User: The target is a CENP-V/GFA domain-containing protein from Pseudomonadota: MTKEIAEIRTGSCLCGAVAFEVRGAMRPVIACHCRQCQKTSGHFVAATACLADQLTLTNETGLRWFQSSPEAQRGFCGECGGNLFYRRLDRDQVSIMTGMLDHPTGLDLAEHIFVADKSDYYEIGDGRLQYASDTPDRSARRKA

The starting nanobody, numbered sequentially, is: EVQLVESGGGLVQAGGSLRLSCVASGIITDSNAMAWYRQPPGNERDWVATIVNGTTLYADSVKGRFTVSRDNAKNTLYLQMNSLEPEDTATYYCWDFNRKIWGQGTLVTVSS

Backbone model:
């Protein structure tokens, strides 16, 4: 219940041209090993998420959106190249690349998804659950 | 501050049609991702359709029956709903992905 007091996490890209606050709960961190995550990060991504209206952009001057599929967009900084956000266009949540959050985050890595797409140059050795593809129970949804 | 206002809801018989409107008090452009959601009585708010950059997406349950469109000159998003079924009964909400704002909703009731 201590999390019911408004908790604010902050973050930014490297150069600060995209900066943000998140008010309230964020889901546990998920590592995504899919090909898009490889191509956008140069490795794999670790992301958390919140409802879209929990996220406030305090600086958006560098923010650009790339349509990475018909169903999704990726937010990045056009000045420094930092990848910050992922959003599906069929829901009201946003994923935030966890490395963009200021420390301490108070978050933990829970699991790995899309491990079937993982590259060959590393192993996952942290003992967390691994899924070959996505799992269906990760959406953050607003109840009316 | 920008507001979204939905209208066009009402009572309609199954098989009928309605057109919903969502008027923004500020400028919208093709790059503004906009969506329709709906909340059936006693249930969670569900995604219906999205439009951005000329691309449209639809939930499987409405594909072929509903059409999302926009008129940027009027700052208005539309949802044309055809072949309505009782399961389409819900409060329909407009969503702006970039501004992160919801409209107040318009009620659609489909009678059998």
């Amino acid at each position: 219940m201590t999390k019911e007091i408004a908790e604010i996490r902050t973050g930014s890209c490297l150069c600060g041209a995209v900066a943000f606050e998140v008010r309230g709960a964020m889901r546990p961190v998920i590592a995504c090993h899919c090909r898009q995550c490889q191509k956008t990060s140069g490795h794999f991504v670790a992301a958390t998420a919140c409802l879209a209206d929990q996220l406030t952009l305090t600086n958006e001057t560098g923010l650009r959106w790339f349509q990475s599929s018909p169903e999704a967009q990726r937010g990045f900084c056009g000045e420094c190249g930092g990848n910050l956000f992922y959003r599906r266009l069929d829901r009201d949540q946003v994923s935030i690349m966890t490395g963009m959050l200021d420390h301490p985050t108070g978050l933990d890595l829970a699991e790995h998804i899309f491990v079937a797409d993982k590259s060959d140059y590393y192993e996952i050795g942290d003992g967390r659950l691994q899924y070959a593809s996505d799992t269906p129970d990760r959406s953050a949804r607003r109840k009316a | 501050e920008v507001q979204l206002v939905e209208s066009g809801g009402g009572l309609v018989q199954a098989g009928g049609s309605l057109r919903l409107s969502c008027v923004a008090s500020g400028i919208i452009t093709d790059s503004n991702a906009m969506a329709w959601y709906r909340q059936p009585p006693g249930n969670e708010r569900d995604w219906v359709a999205t439009i951005v950059n000329g691309t449209t997406l639809y939930a499987d349950s409405v594909k072929g029956r509903f059409t999302v469109s926009r008129d940027n000159a009027k700052n208005t998003l539309y949802l044309q709903m055809n072949s309505l079924e009782p399961e389409d009964t819900a409060t329909y909400y407009c969503w702006d992905f970039n501004r992160k704002i919801w409209g107040q909703g318009t009620l659609v009731t489909v009678s059998s």

All structures and binding outcomes here are predictions, with no measured affinities behind them.

What does Lys100Asn do in the nanobody's CDR3?

Reply: Predicted affinity falls sharply. Lys100 lies against target Ala52, whereas with asparagine the nanobody cannot be placed reliably. The shorter side chain may lack the reach and hydrocarbon surface this spot needs. The starting design remains the parent.

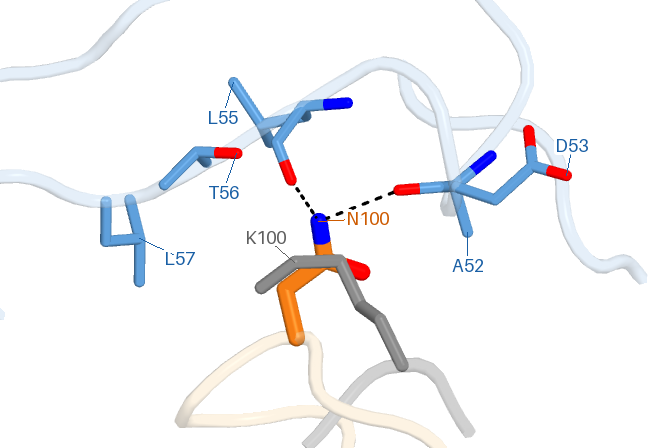
Lys100Asn near target Ala52 and Leu55, with the old side chain gray, the new one orange and target residues blue. In every panel, a dashed line is a polar contact in that particular model; only those that persist from model to model count as bonds in the text.

User: What about Asp30Asn with Lys100Arg?

Reply: This variant is a better predicted binder and becomes the parent. Position 30, in CDR1, has no lasting contact either way. Arg100 reaches target Leu55 and Leu57 and hydrogen-bonds to the Leu55 backbone. Binder Phe97 gains a backbone hydrogen bond to target Arg87, while binder Leu57 leaves target Glu71. Arginine's long stem and hydrogen-bonding tip plausibly explain the gain, though the mutations come together.

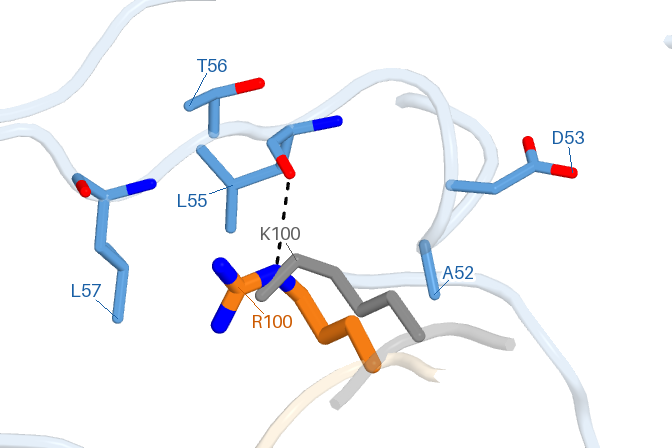
Lys100Arg beside target Ala52, Leu55 and Leu57.

User: And Asn98Met with Arg100Trp, both in CDR3?

Reply: The calculation strongly disfavors them and finds no dependable binding arrangement. Methionine cannot reproduce Asn98's hydrogen bond to target Arg87, and rigid tryptophan may fit poorly where arginine meets target Leu55. Either could be responsible, and the parent stands.

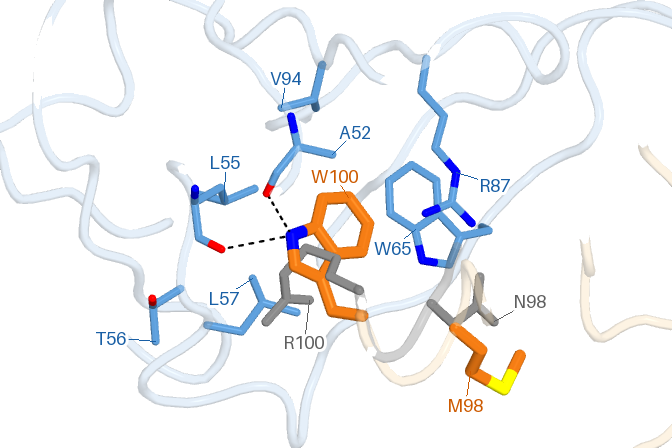
Asn98Met and Arg100Trp near target Leu55, Leu57 and Arg87.

User: How does Ala33Pro fare in CDR1?

Reply: Predicted binding is improved, making this the new parent. Ala33 only grazes target Gln73, Arg87 and Leu89, but proline rests firmly against Leu89. Its compact nonpolar ring seems well matched to the leucine and may also stiffen the loop.

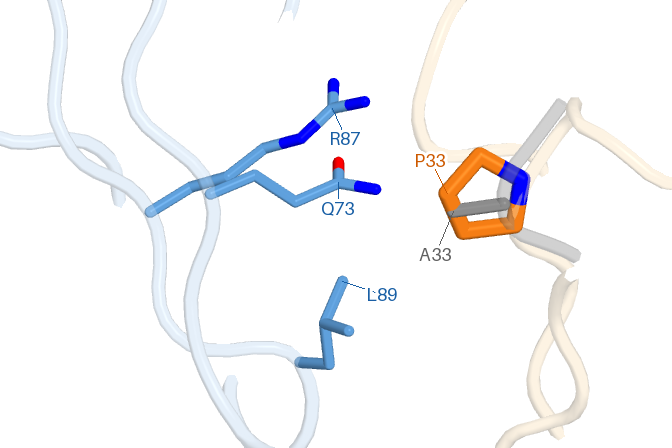
Ala33Pro beside target Gln73, Arg87 and Leu89.

User: What happens with Trp95His and Arg100Tyr in CDR3?

Reply: The variant is expected to be a much weaker binder, so it is dropped. Trp95 covers target Ala52 and Asp53, while the smaller, more polar histidine makes no persistent contact. Tyr100 still meets target Leu55 and Leu57, but hydrogen-bonds to the backbone of Ala52 instead of Leu55.

The nanobody also shifts. Its framework gains contacts with target Leu51, Ala52 and Asp53, but binder Tyr37 loses contacts with target Arg91 and Asp92, and binder Leu57 leaves target Leu89. The new contacts apparently cannot compensate.

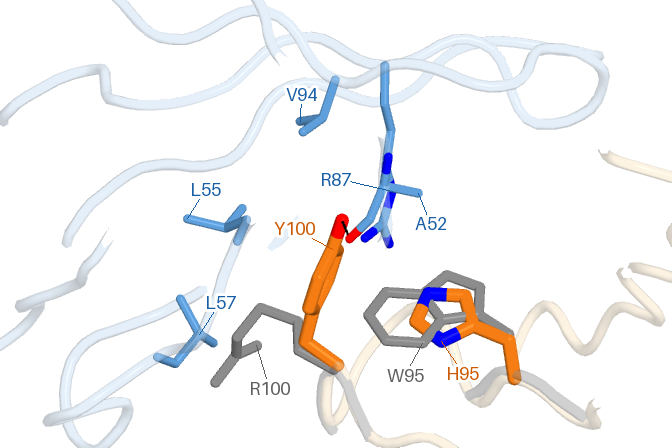
Trp95His and Arg100Tyr near target Ala52, Leu55 and Leu57, with the parent overlaid on the new pose.

User: And Thr55Tyr in CDR2?

Reply: Predicted binding is essentially unchanged, and the parent keeps threonine. Binder Thr55 has no consistent partner, whereas tyrosine reaches target Gln67 and Pro70. Aromatic rings often pair well with proline, but here the added contact brings no clear benefit.

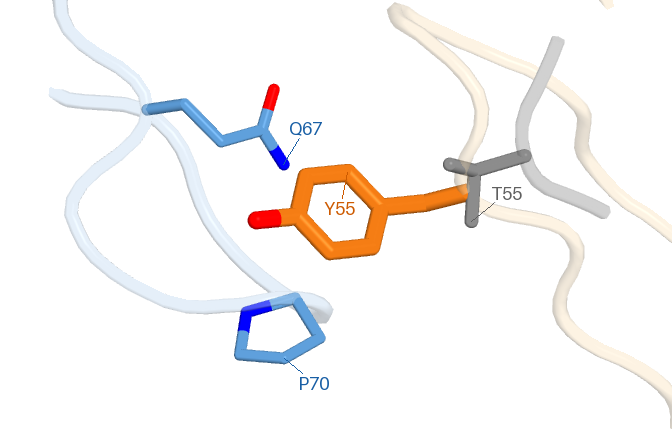
Thr55Tyr beside target Gln67 and Pro70.

User: What do Asn98Ser and Arg100Gln do together?

Reply: They make a far poorer predicted binder and are not kept. Ser98 loses the hydrogen bond to target Arg87. Gln100 merely brushes target Ala52, Asp53 and Leu55, giving up arginine's close packing and backbone hydrogen bond. Both replacements are polar but shorter, suggesting that polarity alone is insufficient.

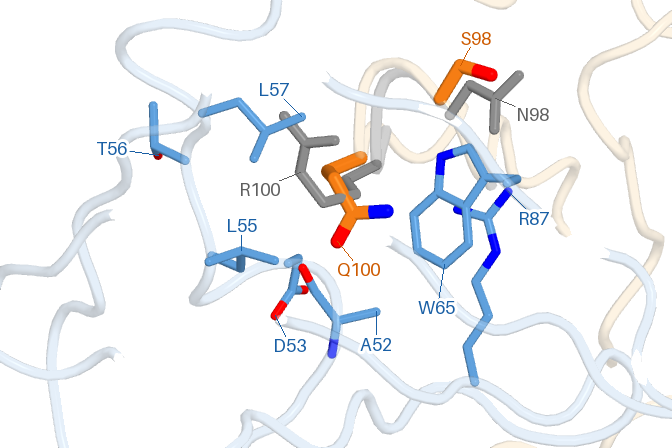
Asn98Ser and Arg100Gln near target Ala52, Leu55 and Arg87.

User: How about Pro33Tyr with the nanobody's Leu57Met?

Reply: Predicted affinity drops steeply, leaving the parent in place. Pro33 and CDR2's Leu57 both lean on target Leu89, and the variant yields no trustworthy complex. Tyrosine may crowd that leucine, or flexible methionine may hold it less well; the pair does not reveal which.

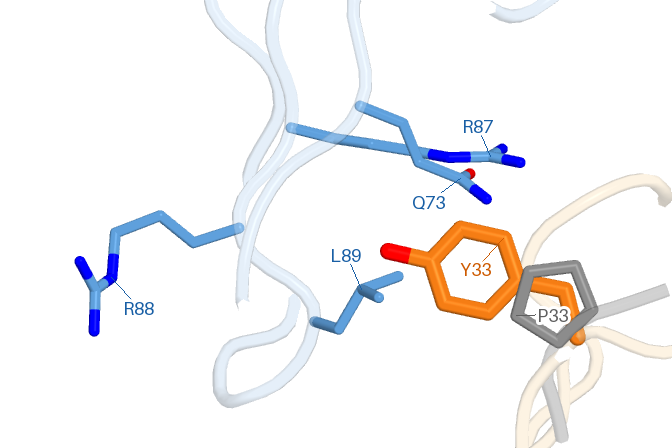
Pro33Tyr near target Gln73, Arg87 and Leu89, with the variant overlaid on the parent's pose.

User: What about Phe97Tyr and Asn98Val in CDR3?

Reply: Predicted binding is greatly reduced, so neither carries forward. Tyr97 preserves phenylalanine's contacts with target Arg87 and Leu89 and adds hydrogen bonds to the target backbone at Leu89 and Arg91. However, nonpolar Val98 loses the bond to Arg87, and binder Leu57 separates from Leu89. Those losses may outweigh the new bonds, though tyrosine's own effect is unresolved.

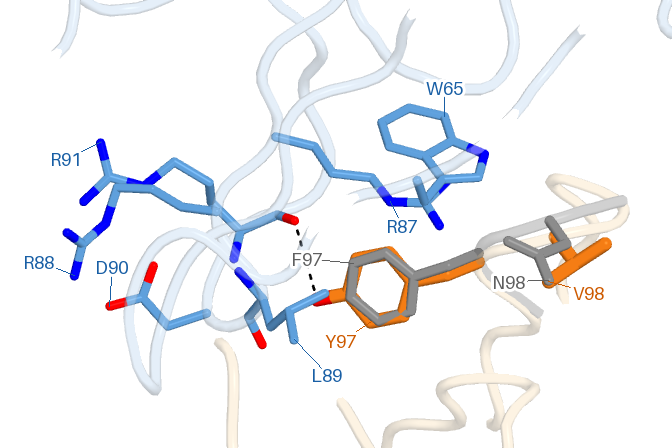
Phe97Tyr and Asn98Val near target Arg87, Leu89 and Arg91.

User: And Arg100Asn alone?

Reply: It is heavily disfavored by the calculation, and arginine stays. Arg100 spans target Ala52, Leu55 and Leu57, but with asparagine no credible pose emerges. This echoes Lys100Asn and supports the idea that asparagine offers too little reach or nonpolar surface.

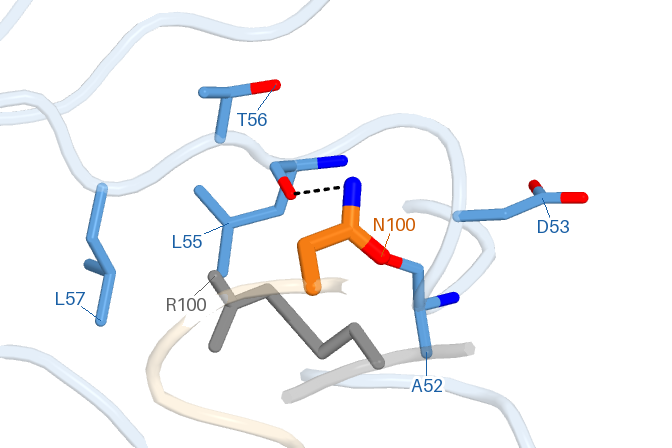
Arg100Asn near target Ala52, Leu55 and Leu57.

User: What comes of Leu57Asp with Trp95Tyr in the nanobody?

Reply: A much weaker binder is expected, with no reliable placement, so the parent is retained. Aspartate puts a charge where leucine meets target Leu89, near the acidic target Glu71, which is probably costly. Tyrosine also alters the ring facing target Ala52 and Asp53, so the blame cannot be divided.

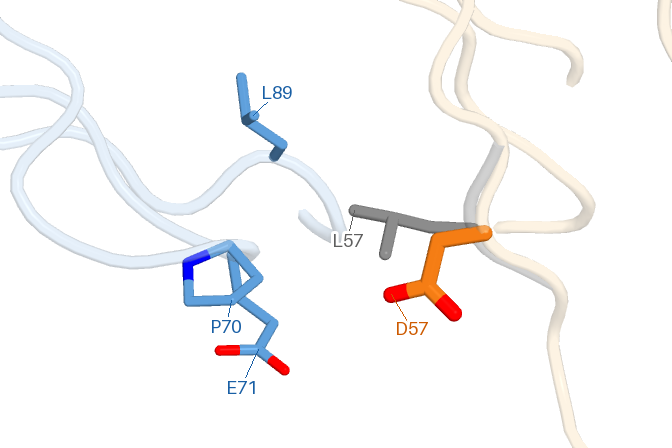
Binder Leu57Asp near target Pro70, Glu71 and Leu89, with the variant overlaid on the parent's pose.

User: What does Phe97Val do?

Reply: Predicted affinity falls a long way, and phenylalanine is kept. Valine still touches target Arg87 but loses the backbone hydrogen bond to it and the contact with target Leu89. Binder Arg100 also loses its packing against target Leu55, and binder Trp102 its hydrogen bond to target Asp53. The large ring seems to bridge Arg87 and Leu89 while positioning the rest of CDR3.

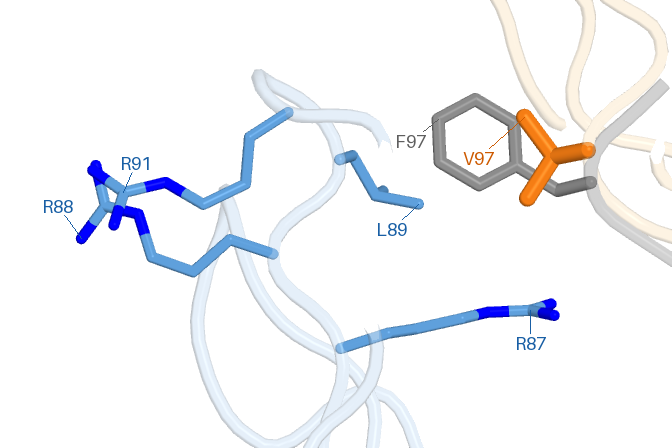
Phe97Val beside target Arg87 and Leu89.

User: And Trp95Phe with Asn98Leu?

Reply: This is a much poorer predicted binder, with an uncertain pose, and the parent holds. Phenylalanine shrinks the ring facing target Ala52 and Asp53, while leucine cannot hydrogen-bond to target Arg87 as asparagine does. Losing that bond is a plausible cause, but this pair cannot establish it.

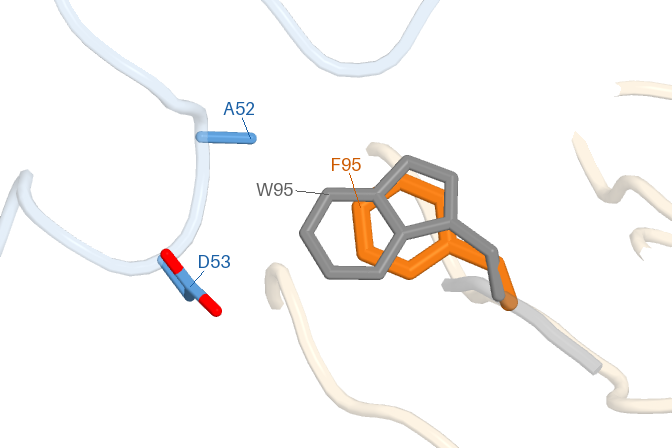
Trp95Phe near target Ala52 and Asp53.

User: How do Thr50Leu and Phe97Val fare together?

Reply: Predicted binding is severely reduced, no convincing complex forms, and both are discarded. Thr50, in CDR2, touches target Leu89 and hydrogen-bonds to its backbone; leucine is bulkier and lacks the hydroxyl. Since Phe97Val is already damaging alone, the cost of Thr50Leu is unclear.

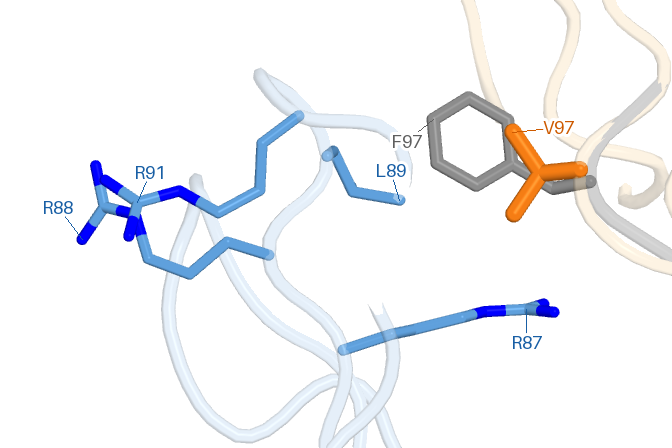
Phe97Val near target Arg87 and Leu89, with the variant overlaid on the parent's pose.

User: What about Asn30Asp with Trp95Phe?

Reply: Predicted affinity rises, and this variant becomes the parent. Position 30 regains its starting residue and still makes no lasting contact. Phe95 keeps target Ala52 but lets go of Asp53, as does binder Trp102. These contacts do not explain the gain. Phenylalanine is evidently tolerated, though, which points toward Asn98Leu as the problem in the earlier pairing.

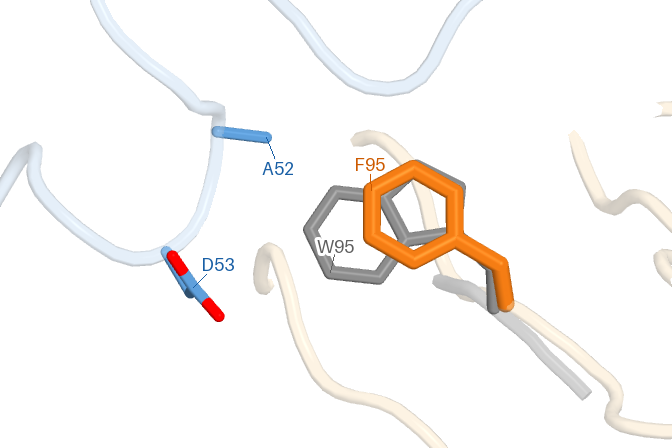
Trp95Phe beside target Ala52 and Asp53.

User: And the nanobody's Val52Ala with Arg100Thr?

Reply: The calculation disfavors this pair, so the parent is unchanged. CDR2's Val52 lightly touches target Gln67, Gln73 and Leu89; alanine skims only Leu89. Thr100 retains contact with target Ala52 and the hydrogen bond to the target Leu55 backbone, but loses packing against target Leu55 and Leu57. Binder Trp102 regains its bond to target Asp53. Reduced nonpolar contact at either mutated position could explain the decline.

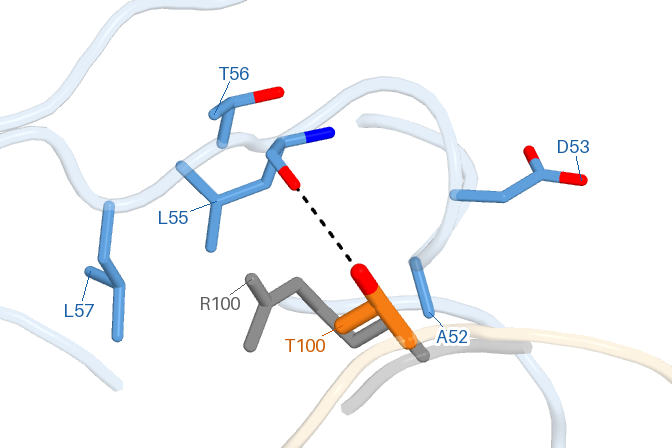
Arg100Thr beside target Ala52, Leu55 and Leu57.

User: Which design comes out on top?

Reply: The one combining Ala33Pro, Trp95Phe and Lys100Arg. It has a confidently modelled interface and is a far better predicted binder than the start.

Its sequence is: EVQLVESGGGLVQAGGSLRLSCVASGIITDSNPMAWYRQPPGNERDWVATIVNGTTLYADSVKGRFTVSRDNAKNTLYLQMNSLEPEDTATYYCFDFNRRIWGQGTLVTVSS

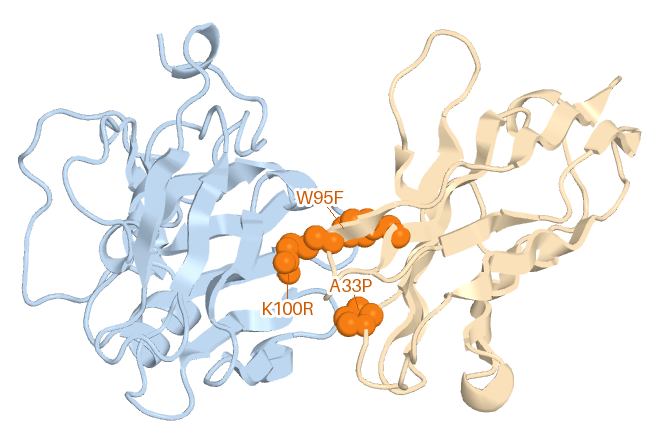
The whole final complex, with the target pale blue, the nanobody pale orange and side chains that differ from the start as orange spheres.

User: What does this target want from a binder?

Reply: The predictions favor nonpolar packing around target Leu89, supplied by the binder's compact Pro33, Thr50, Leu57 and large aromatic Phe97. Hydrogen bonds to the target backbone accompany it, from binder Trp47 and Thr50 to Leu89 and from binder Tyr37 to Arg91 and Asp92.

At target Arg87, they favor Phe97 beside a hydrogen-bonding Asn98. Every variant replacing that asparagine fares much worse, although each carries another mutation. Target Ala52 suits a nonpolar ring such as Phe95. At binder position 100, arginine is preferred, with a long side chain that covers target Ala52, Leu55 and Leu57 and bonds to the Leu55 backbone.

The clearest things to avoid are asparagine at 100 and valine at 97. Paired mutations also suggest caution with bulk at 33, negative charge at 57 and histidine at 95. Extra contact at binder position 55 brings no clear predicted gain, so the calculations favor preserving the fit around target Leu55, Arg87 and Leu89 over simply enlarging the interface.